Mutations in a minibinder against a CARD domain-containing protein from Patella caerulea

The site on this Patella caerulea CARD domain-containing protein poses a problem of mixed chemistry. Leucine, valine and proline side chains form a nonpolar patch beside a stretch of charged and polar residues, so a binder must cover a greasy surface while accommodating both acidic and basic neighbors. The starting design is a 75-residue minibinder that faces the site with its first and third helices. All structures and outcomes described here are computed, and none has been tested experimentally.

Target sequence: MAEPLNPGNLLKHVVILTKHSGCLRTTLADQIESVARNLHERFVVKDYQLEDILEKAKSKPEDGVSHLIDIMKRSQEHFDEFIQCLNDMGYTGLVEKLTGMYMY

Starting binder sequence: SLLKRKEEEMIDFFLDAKDKAKSPEEFKKAANEFMAEQKKEIKDPEIWKTIKEAAPILMKILTGELEEKLAEENN

This is the structural model for those sequences.
Amino acid sequence: MAEPLNPGNLLKHVVILTKHSGCLRTTLADQIESVARNLHERFVVKDYQLEDILEKAKSKPEDGVSHLIDIMKRSQEHFDEFIQCLNDMGYTGLVEKLTGMYMY
Amino acid sequence: SLLKRKEEEMIDFFLDAKDKAKSPEEFKKAANEFMAEQKKEIKDPEIWKTIKEAAPILMKILTGELEEKLAEENN
Repeated sequence: MAEPLNPGNLLKHVVILTKHSGCLRTTLADQIESVARNLHERFVVKDYQLEDILEKAKSKPEDGVSHLIDIMKRSQEHFDEFIQCLNDMGYTGLVEKLTGMYMY
Repeated sequence: SLLKRKEEEMIDFFLDAKDKAKSPEEFKKAANEFMAEQKKEIKDPEIWKTIKEAAPILMKILTGELEEKLAEENN
């Protein structure tokens, strides 16, 4: 019989994203289009979400990252894919902060 | 699973409510009304217990984000 998840486990990715939002905004701002397009290619981000991210990024790249972060809060599975994408793109230090572990 | 689906529904609703809200009170009202409907809809008591306990945590996080957003708009 499976044990029900406690509230902290359900929202873990939301807490992580909120705690590290400043670091995410600073680190990803210069590459926001590349990150968003990679997530789109992985079917993590839908067409309209990509358009919204890029539109916000035109004014201020960090605002594009903030919108991306809000999208990643919606699903633990999307958060997990976001982590994989960042690791594949070479953001291994950032991934370590977000997960508390080294990724290969 | 049904628990993950209900969690995602709550997060989606609360994020949308945060984006539309003009005040923290408006957000909290919308979130509380959603939870009242979920109480009627969720039949599994363990799922309801978990969702009910997660909601105030999420509301606190998103209320803080909304307050920051509103403070920036008033500058």

Each design is made from the best design so far and compared with it. Residues belong to the binder unless marked as the target's.

Design 1. The model says that E7Y and E65Y together greatly weaken the interface. Beforehand, E7 in helix 1 rests against target L10, while E65 in helix 3 hydrogen-bonds to target T18 and forms a salt bridge with target K73. The variant has no reliable bound structure. Lost charge pairing or added bulk could be responsible, and the two mutations cannot be separated.

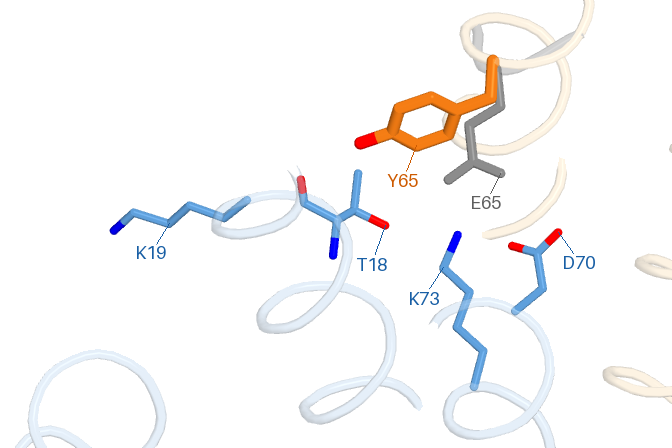
E65Y laid onto the earlier design's pose near target T18, K19, D70 and K73, with the old side chain gray, the new one orange and target residues blue. Dashes in these pictures mark polar contacts in a single prediction; the text goes by what most predictions agree on, which may be fewer bonds.

Design 2. When K4R is introduced into helix 1, predicted binding improves. The lysine only grazes target Q76 and E77, and the arginine only grazes target L10 and Q76, while I11 loses its packing against target R74. These contacts do not explain the gain. K4R is carried forward.

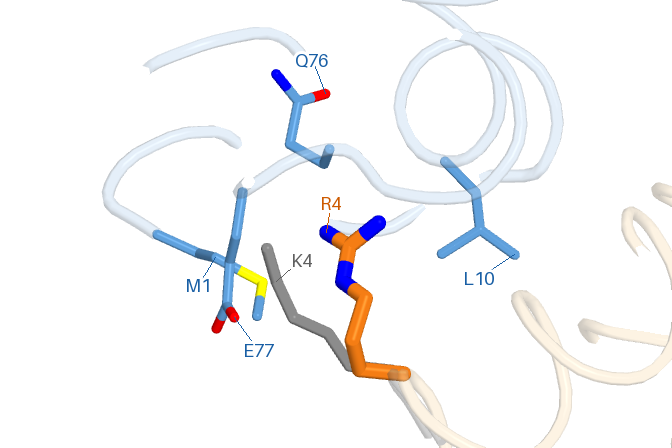
K4R with target M1, L10, Q76 and E77.

Design 3. K18R gives a binder that is likely on par with the best design so far. Either side chain at this helix 1 position forms a salt bridge with target D70 and lies near the like charge of target K73. The positive charge appears to matter more than the group carrying it, and lysine stays.

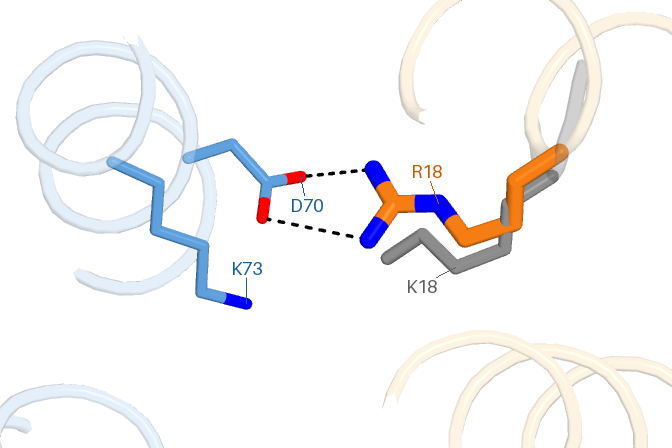
K18R with target D70 and K73.

Design 4. With E8I and D19N, both in helix 1, the binder is expected to bind far less tightly. E8 originally packs against and hydrogen-bonds to target S75 in a loop, and D19 sits near the like-charged target D70. Asparagine should ease that repulsion, whereas the isoleucine side chain cannot hydrogen-bond, which makes E8I the more natural suspect. The model finds no dependable pose to test this idea, and both mutations are dropped.

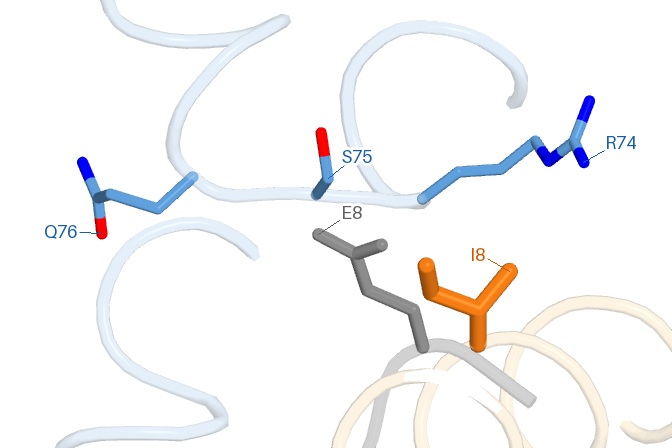
E8I with target R74, S75 and Q76.

Design 5. Put simply, R4H is predicted to loosen the binder's hold. The light contacts of arginine with target L10 and Q76 give way to no lasting contact from histidine. Neighboring L3 also comes off target L10, although I11 regains target R74. The loss may reflect poorer coverage of target L10 by the start of helix 1, and R4 is retained.

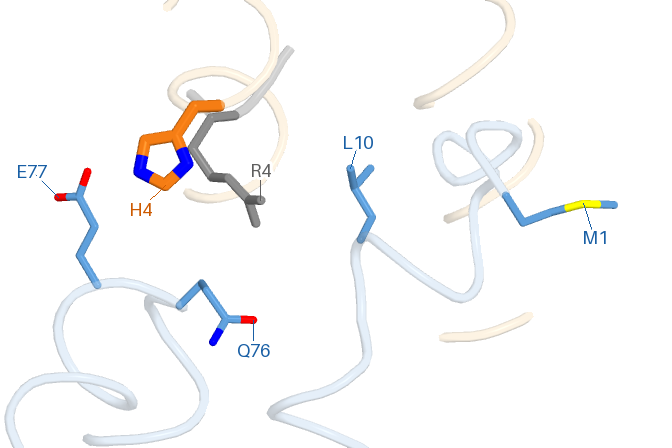
R4H with target M1, L10, Q76 and E77.

Design 6. According to the model, I11Y severely weakens the interface. I11, in helix 1, packs against target L11 in the nonpolar patch, and with tyrosine the binder can no longer be placed with confidence. A large ring with a polar tip probably does not fit the space that isoleucine occupies.

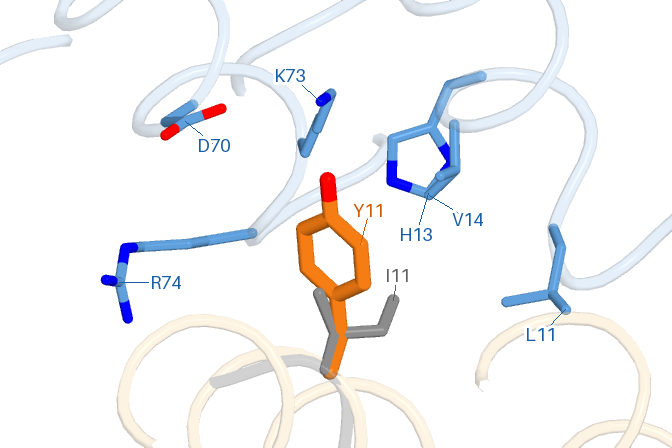
I11Y laid onto the earlier design's pose, with target L11, H13, V14, D70, K73 and R74.

Design 7. When D12S and K18F are introduced into helix 1, predicted binding declines. The salt bridge from D12 to target R74 becomes a hydrogen bond from serine. The bridge from K18 to target D70 disappears, and phenylalanine finds no stable partner in its place. L3 also leaves target L10. Giving up charge pairing is a plausible cause, though this design cannot apportion the cost, and it is set aside.

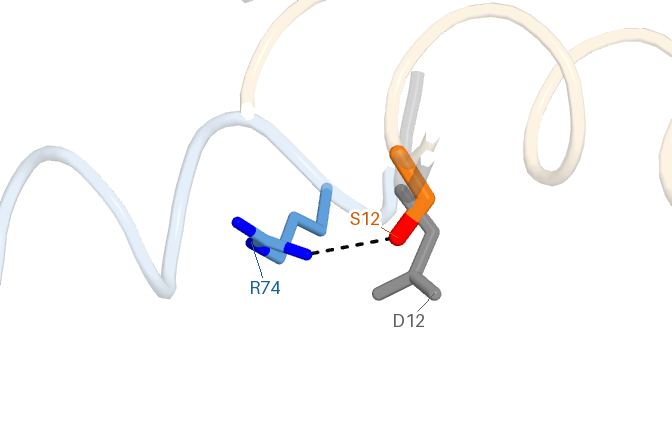
D12S with target R74.

Design 8. L58F yields what is likely a much poorer binder. L58, in helix 3, only brushes target L11 and V14, which might suggest room for a larger nonpolar group. The phenylalanine variant, however, has no credible bound pose. The rigid ring may crowd the interface or disturb the packing of the binder's own helices.

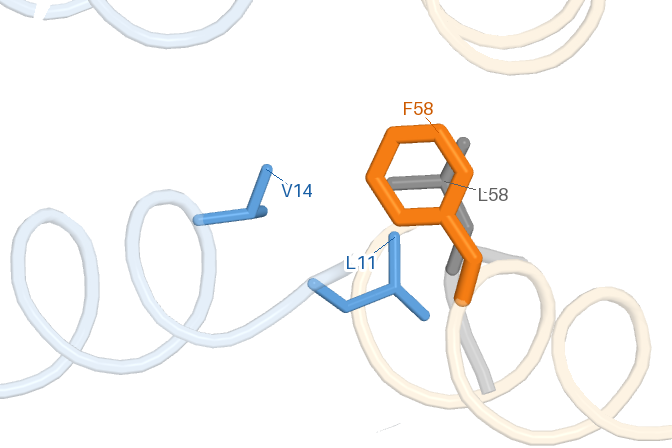
L58F with target L11 and V14.

Design 9. With D12S and T50I, the binder is expected to bind more tightly. Serine gives up the salt bridge to target R74 and now makes only glancing contact with it. In helix 3, threonine merely skims target P7 and L10, whereas isoleucine packs against target N6 and P7, and L58 settles onto target L11. Better nonpolar packing is the likely benefit, although T50I is not tested alone. The D12 bridge is evidently dispensable here, which casts suspicion on K18F in design 7. Both mutations are carried forward.

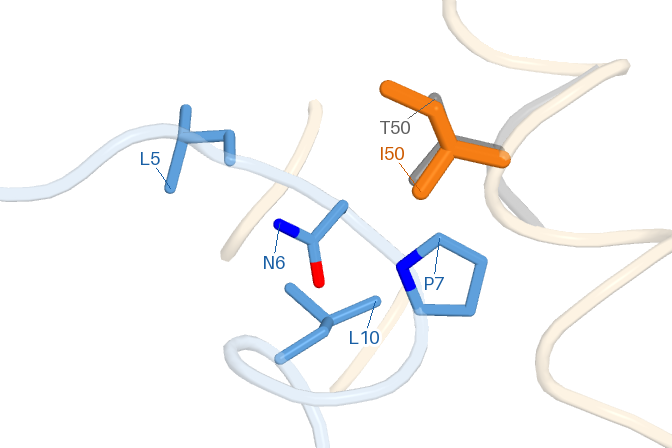
T50I with target L5, N6, P7 and L10.

Design 10. In short, E8L is predicted to make the binder stick far less tightly. Leucine still packs against target S75 but loses the hydrogen bond that glutamate makes to it, and across the interface I61 loses contact with target V14. Together with design 4, this suggests that the target loop needs a polar partner at position 8.

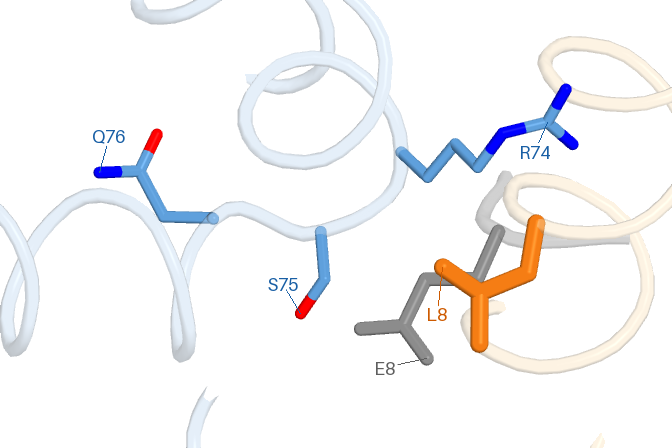
E8L with target R74, S75 and Q76.

Design 11. The model indicates that E8T and I57V together weaken the interface. Threonine hydrogen-bonds to the backbone of target R74 in place of the glutamate's contacts with target S75. The smaller valine in helix 3 still packs against target L11, but the salt bridge from K18 to target D70 is lost. A short polar side chain may be an incomplete substitute for glutamate, although I57V could also contribute. Neither is kept.

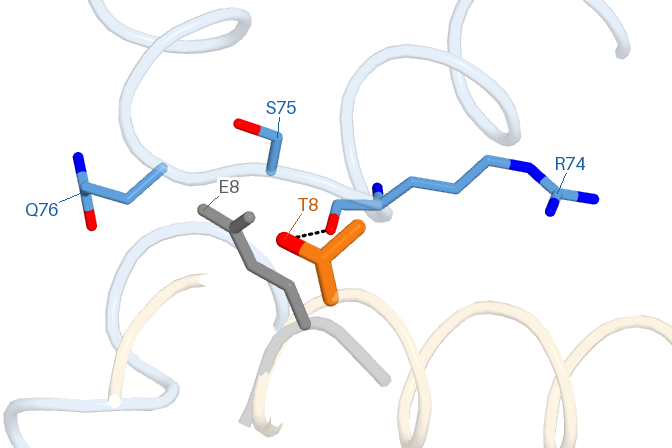
E8T with target R74, S75 and Q76.

Design 12. When E7A is introduced, predicted binding improves. Alanine packs against target L10 as glutamate does, without bringing a carboxylate to a nonpolar surface, which may account for the gain. Next door, E8 moves its hydrogen bond from target S75 to the backbone of target Q76. E7A is carried forward.

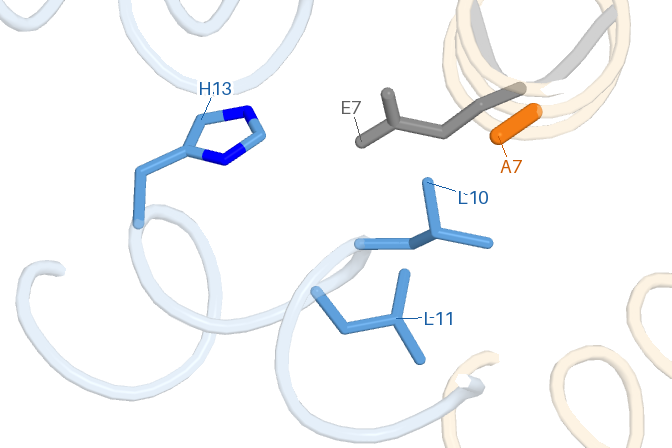
E7A with target L10, L11 and H13.

Design 13. K18R, tried in this newer background, is likely on par with the best design so far. Arginine preserves the salt bridge to target D70 and comes close to the positive target K73, while E65 is no longer near the negative target D70. As in design 3, the two basic residues appear interchangeable, and K18 remains.

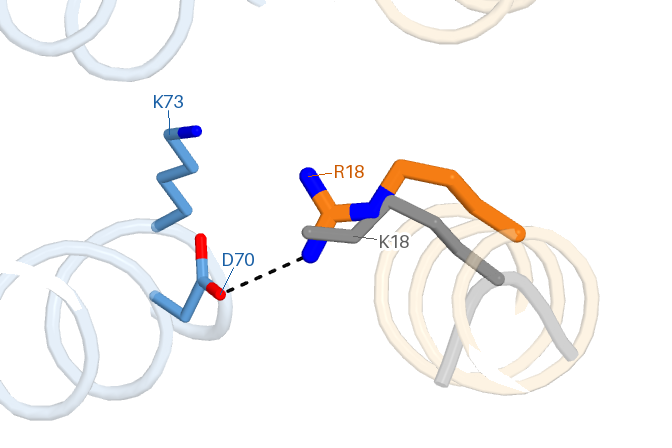
K18R with target D70 and K73.

Design 14. With F13A in helix 1 and G64P in helix 3, the binder is expected to bind more tightly. Neither position makes sustained contact with the target before or after. Elsewhere, R4 now packs against target L10, and E53 leaves target P7. The effect is presumably indirect, perhaps through the shape of the binder, and cannot be assigned to either mutation. Both are carried forward.

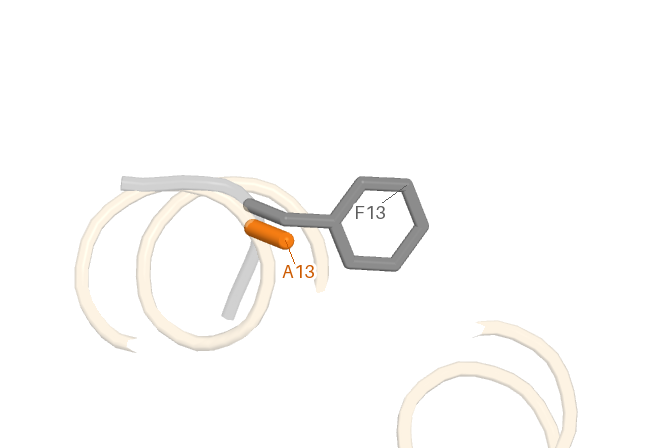
F13A, with no target residue close enough to be drawn.

Design 15. Put simply, R4I is predicted to leave the binder sticking about as before. Isoleucine touches target L10 more lightly than arginine does, and E53 returns to target P7. A positive charge therefore seems unnecessary at position 4, but the exchange brings no clear gain and R4 stays.

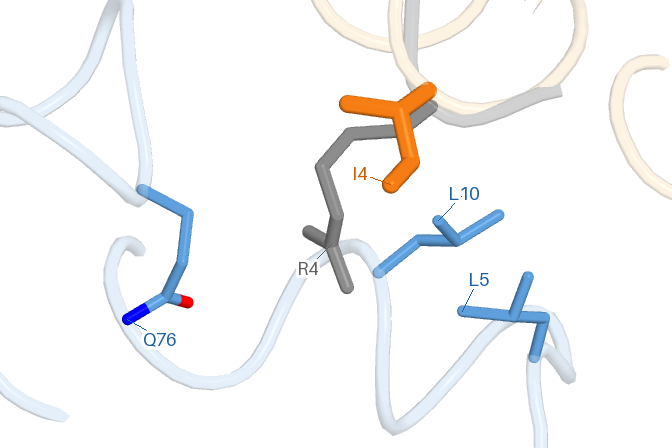
R4I with target L5, L10 and Q76.

Design 16. The model says that I61Y weakens the interface. In helix 3, I61 lies across target V14, V15 and T18. Tyrosine keeps target V15 and T18 but loses target V14, and the hydrogen bond from E65 to target T18 breaks. The ring probably fits this surface less closely than a branched aliphatic side chain, so I61 is retained.

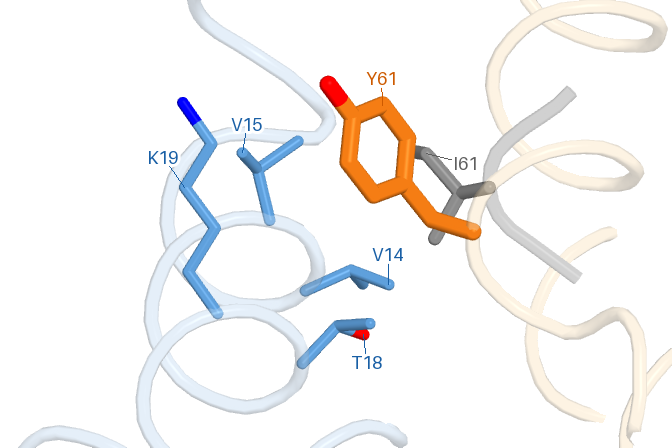
I61Y with target V14, V15, T18 and K19.

Design 17. When R4F and S12E are introduced, predicted binding falls sharply. Phenylalanine adds packing against target L5 to the existing contact with target L10, while glutamate, like serine, hardly reaches target R74. Along helix 1, E8 switches from the backbone of target Q76 back to target S75, I11 loses target V14, and D16 loses a salt bridge it had with target R74. Either mutation may shift the helix at a cost that outweighs the added packing, and both are discarded.

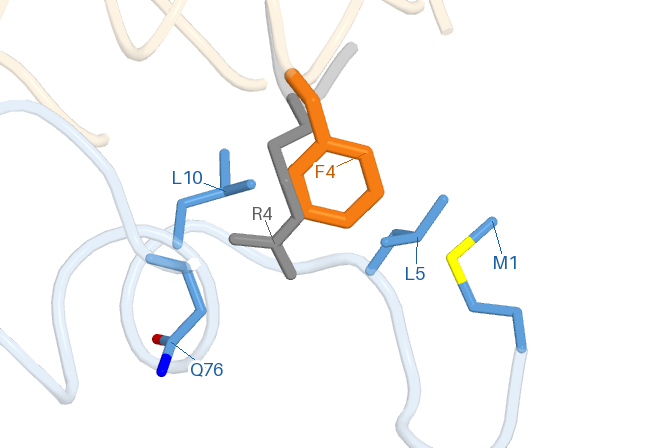
R4F with target M1, L5, L10 and Q76.

Design 18. A7P with I61F gives what is likely a far poorer binder. Proline still packs against target L10, but L3 loses target L5 and L10, and I50 moves from target P7 to target L5. Phenylalanine at 61, like tyrosine, keeps target V15 and T18 but misses target V14. Proline lacks a backbone NH and may distort helix 1, adding to a poor aromatic fit, though the separate costs are unknown. Neither mutation is kept.

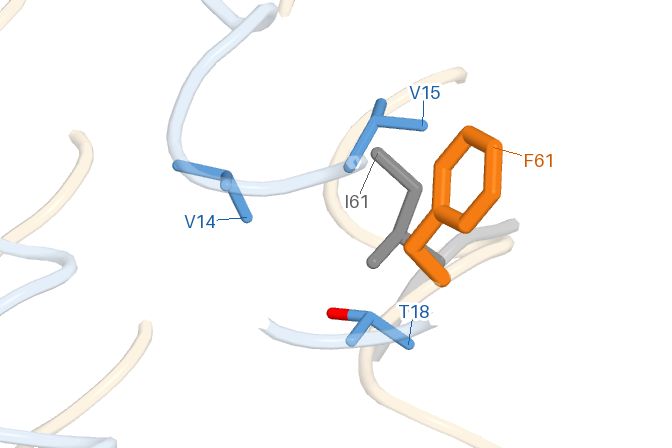
I61F with target V14, V15 and T18.

The best design overall is design 14, which carries K4R, E7A, D12S, F13A, T50I and G64P. It is predicted to bind far better than the starting design, and its interface is modelled with confidence.

Final binder sequence: SLLRRKAEEMISAFLDAKDKAKSPEEFKKAANEFMAEQKKEIKDPEIWKIIKEAAPILMKILTPELEEKLAEENN

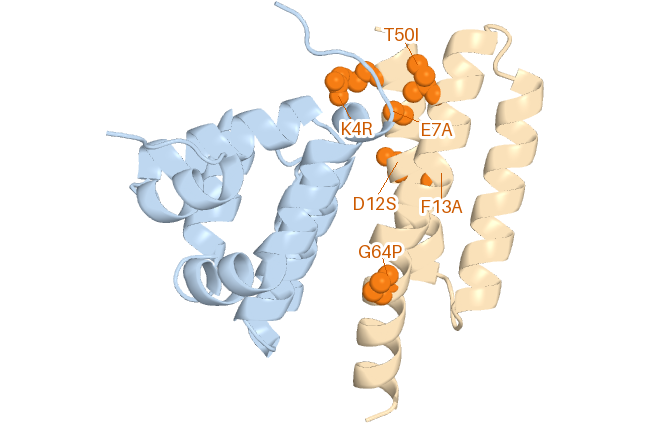
The whole final complex, with the target pale blue, the binder pale orange and the side chains that differ from the start as orange spheres.

The predictions favor covering this target's nonpolar patch with compact, mostly aliphatic side chains. I11, I57 and L58 meet target L11, I11 and I61 meet target V14, and I61 extends over target V15 and T18. I50 and A54 cover target P7, while L3, R4 and A7 surround target L10. Alanine is preferred to glutamate at 7, and either arginine or isoleucine serves at 4.

Along the polar side, the predictions favor glutamate at 8 to hydrogen-bond with the target loop around S75 and Q76, and lysine or arginine at 18 to pair with target D70. L15 packs against target K73 and R74, D16 pairs with target R74, and E65 engages target T18 and K73, although none of these binder residues is mutated alone. Position 12 needs no acid. The predictions disfavor aromatic rings at 11, 58 and 61, histidine at 4 and nonpolar residues at 8. Phenylalanine at 4 or 18, glutamate at 12, tyrosine at 7 or 65 and proline at 7 also warrant caution, though each appears only alongside another mutation.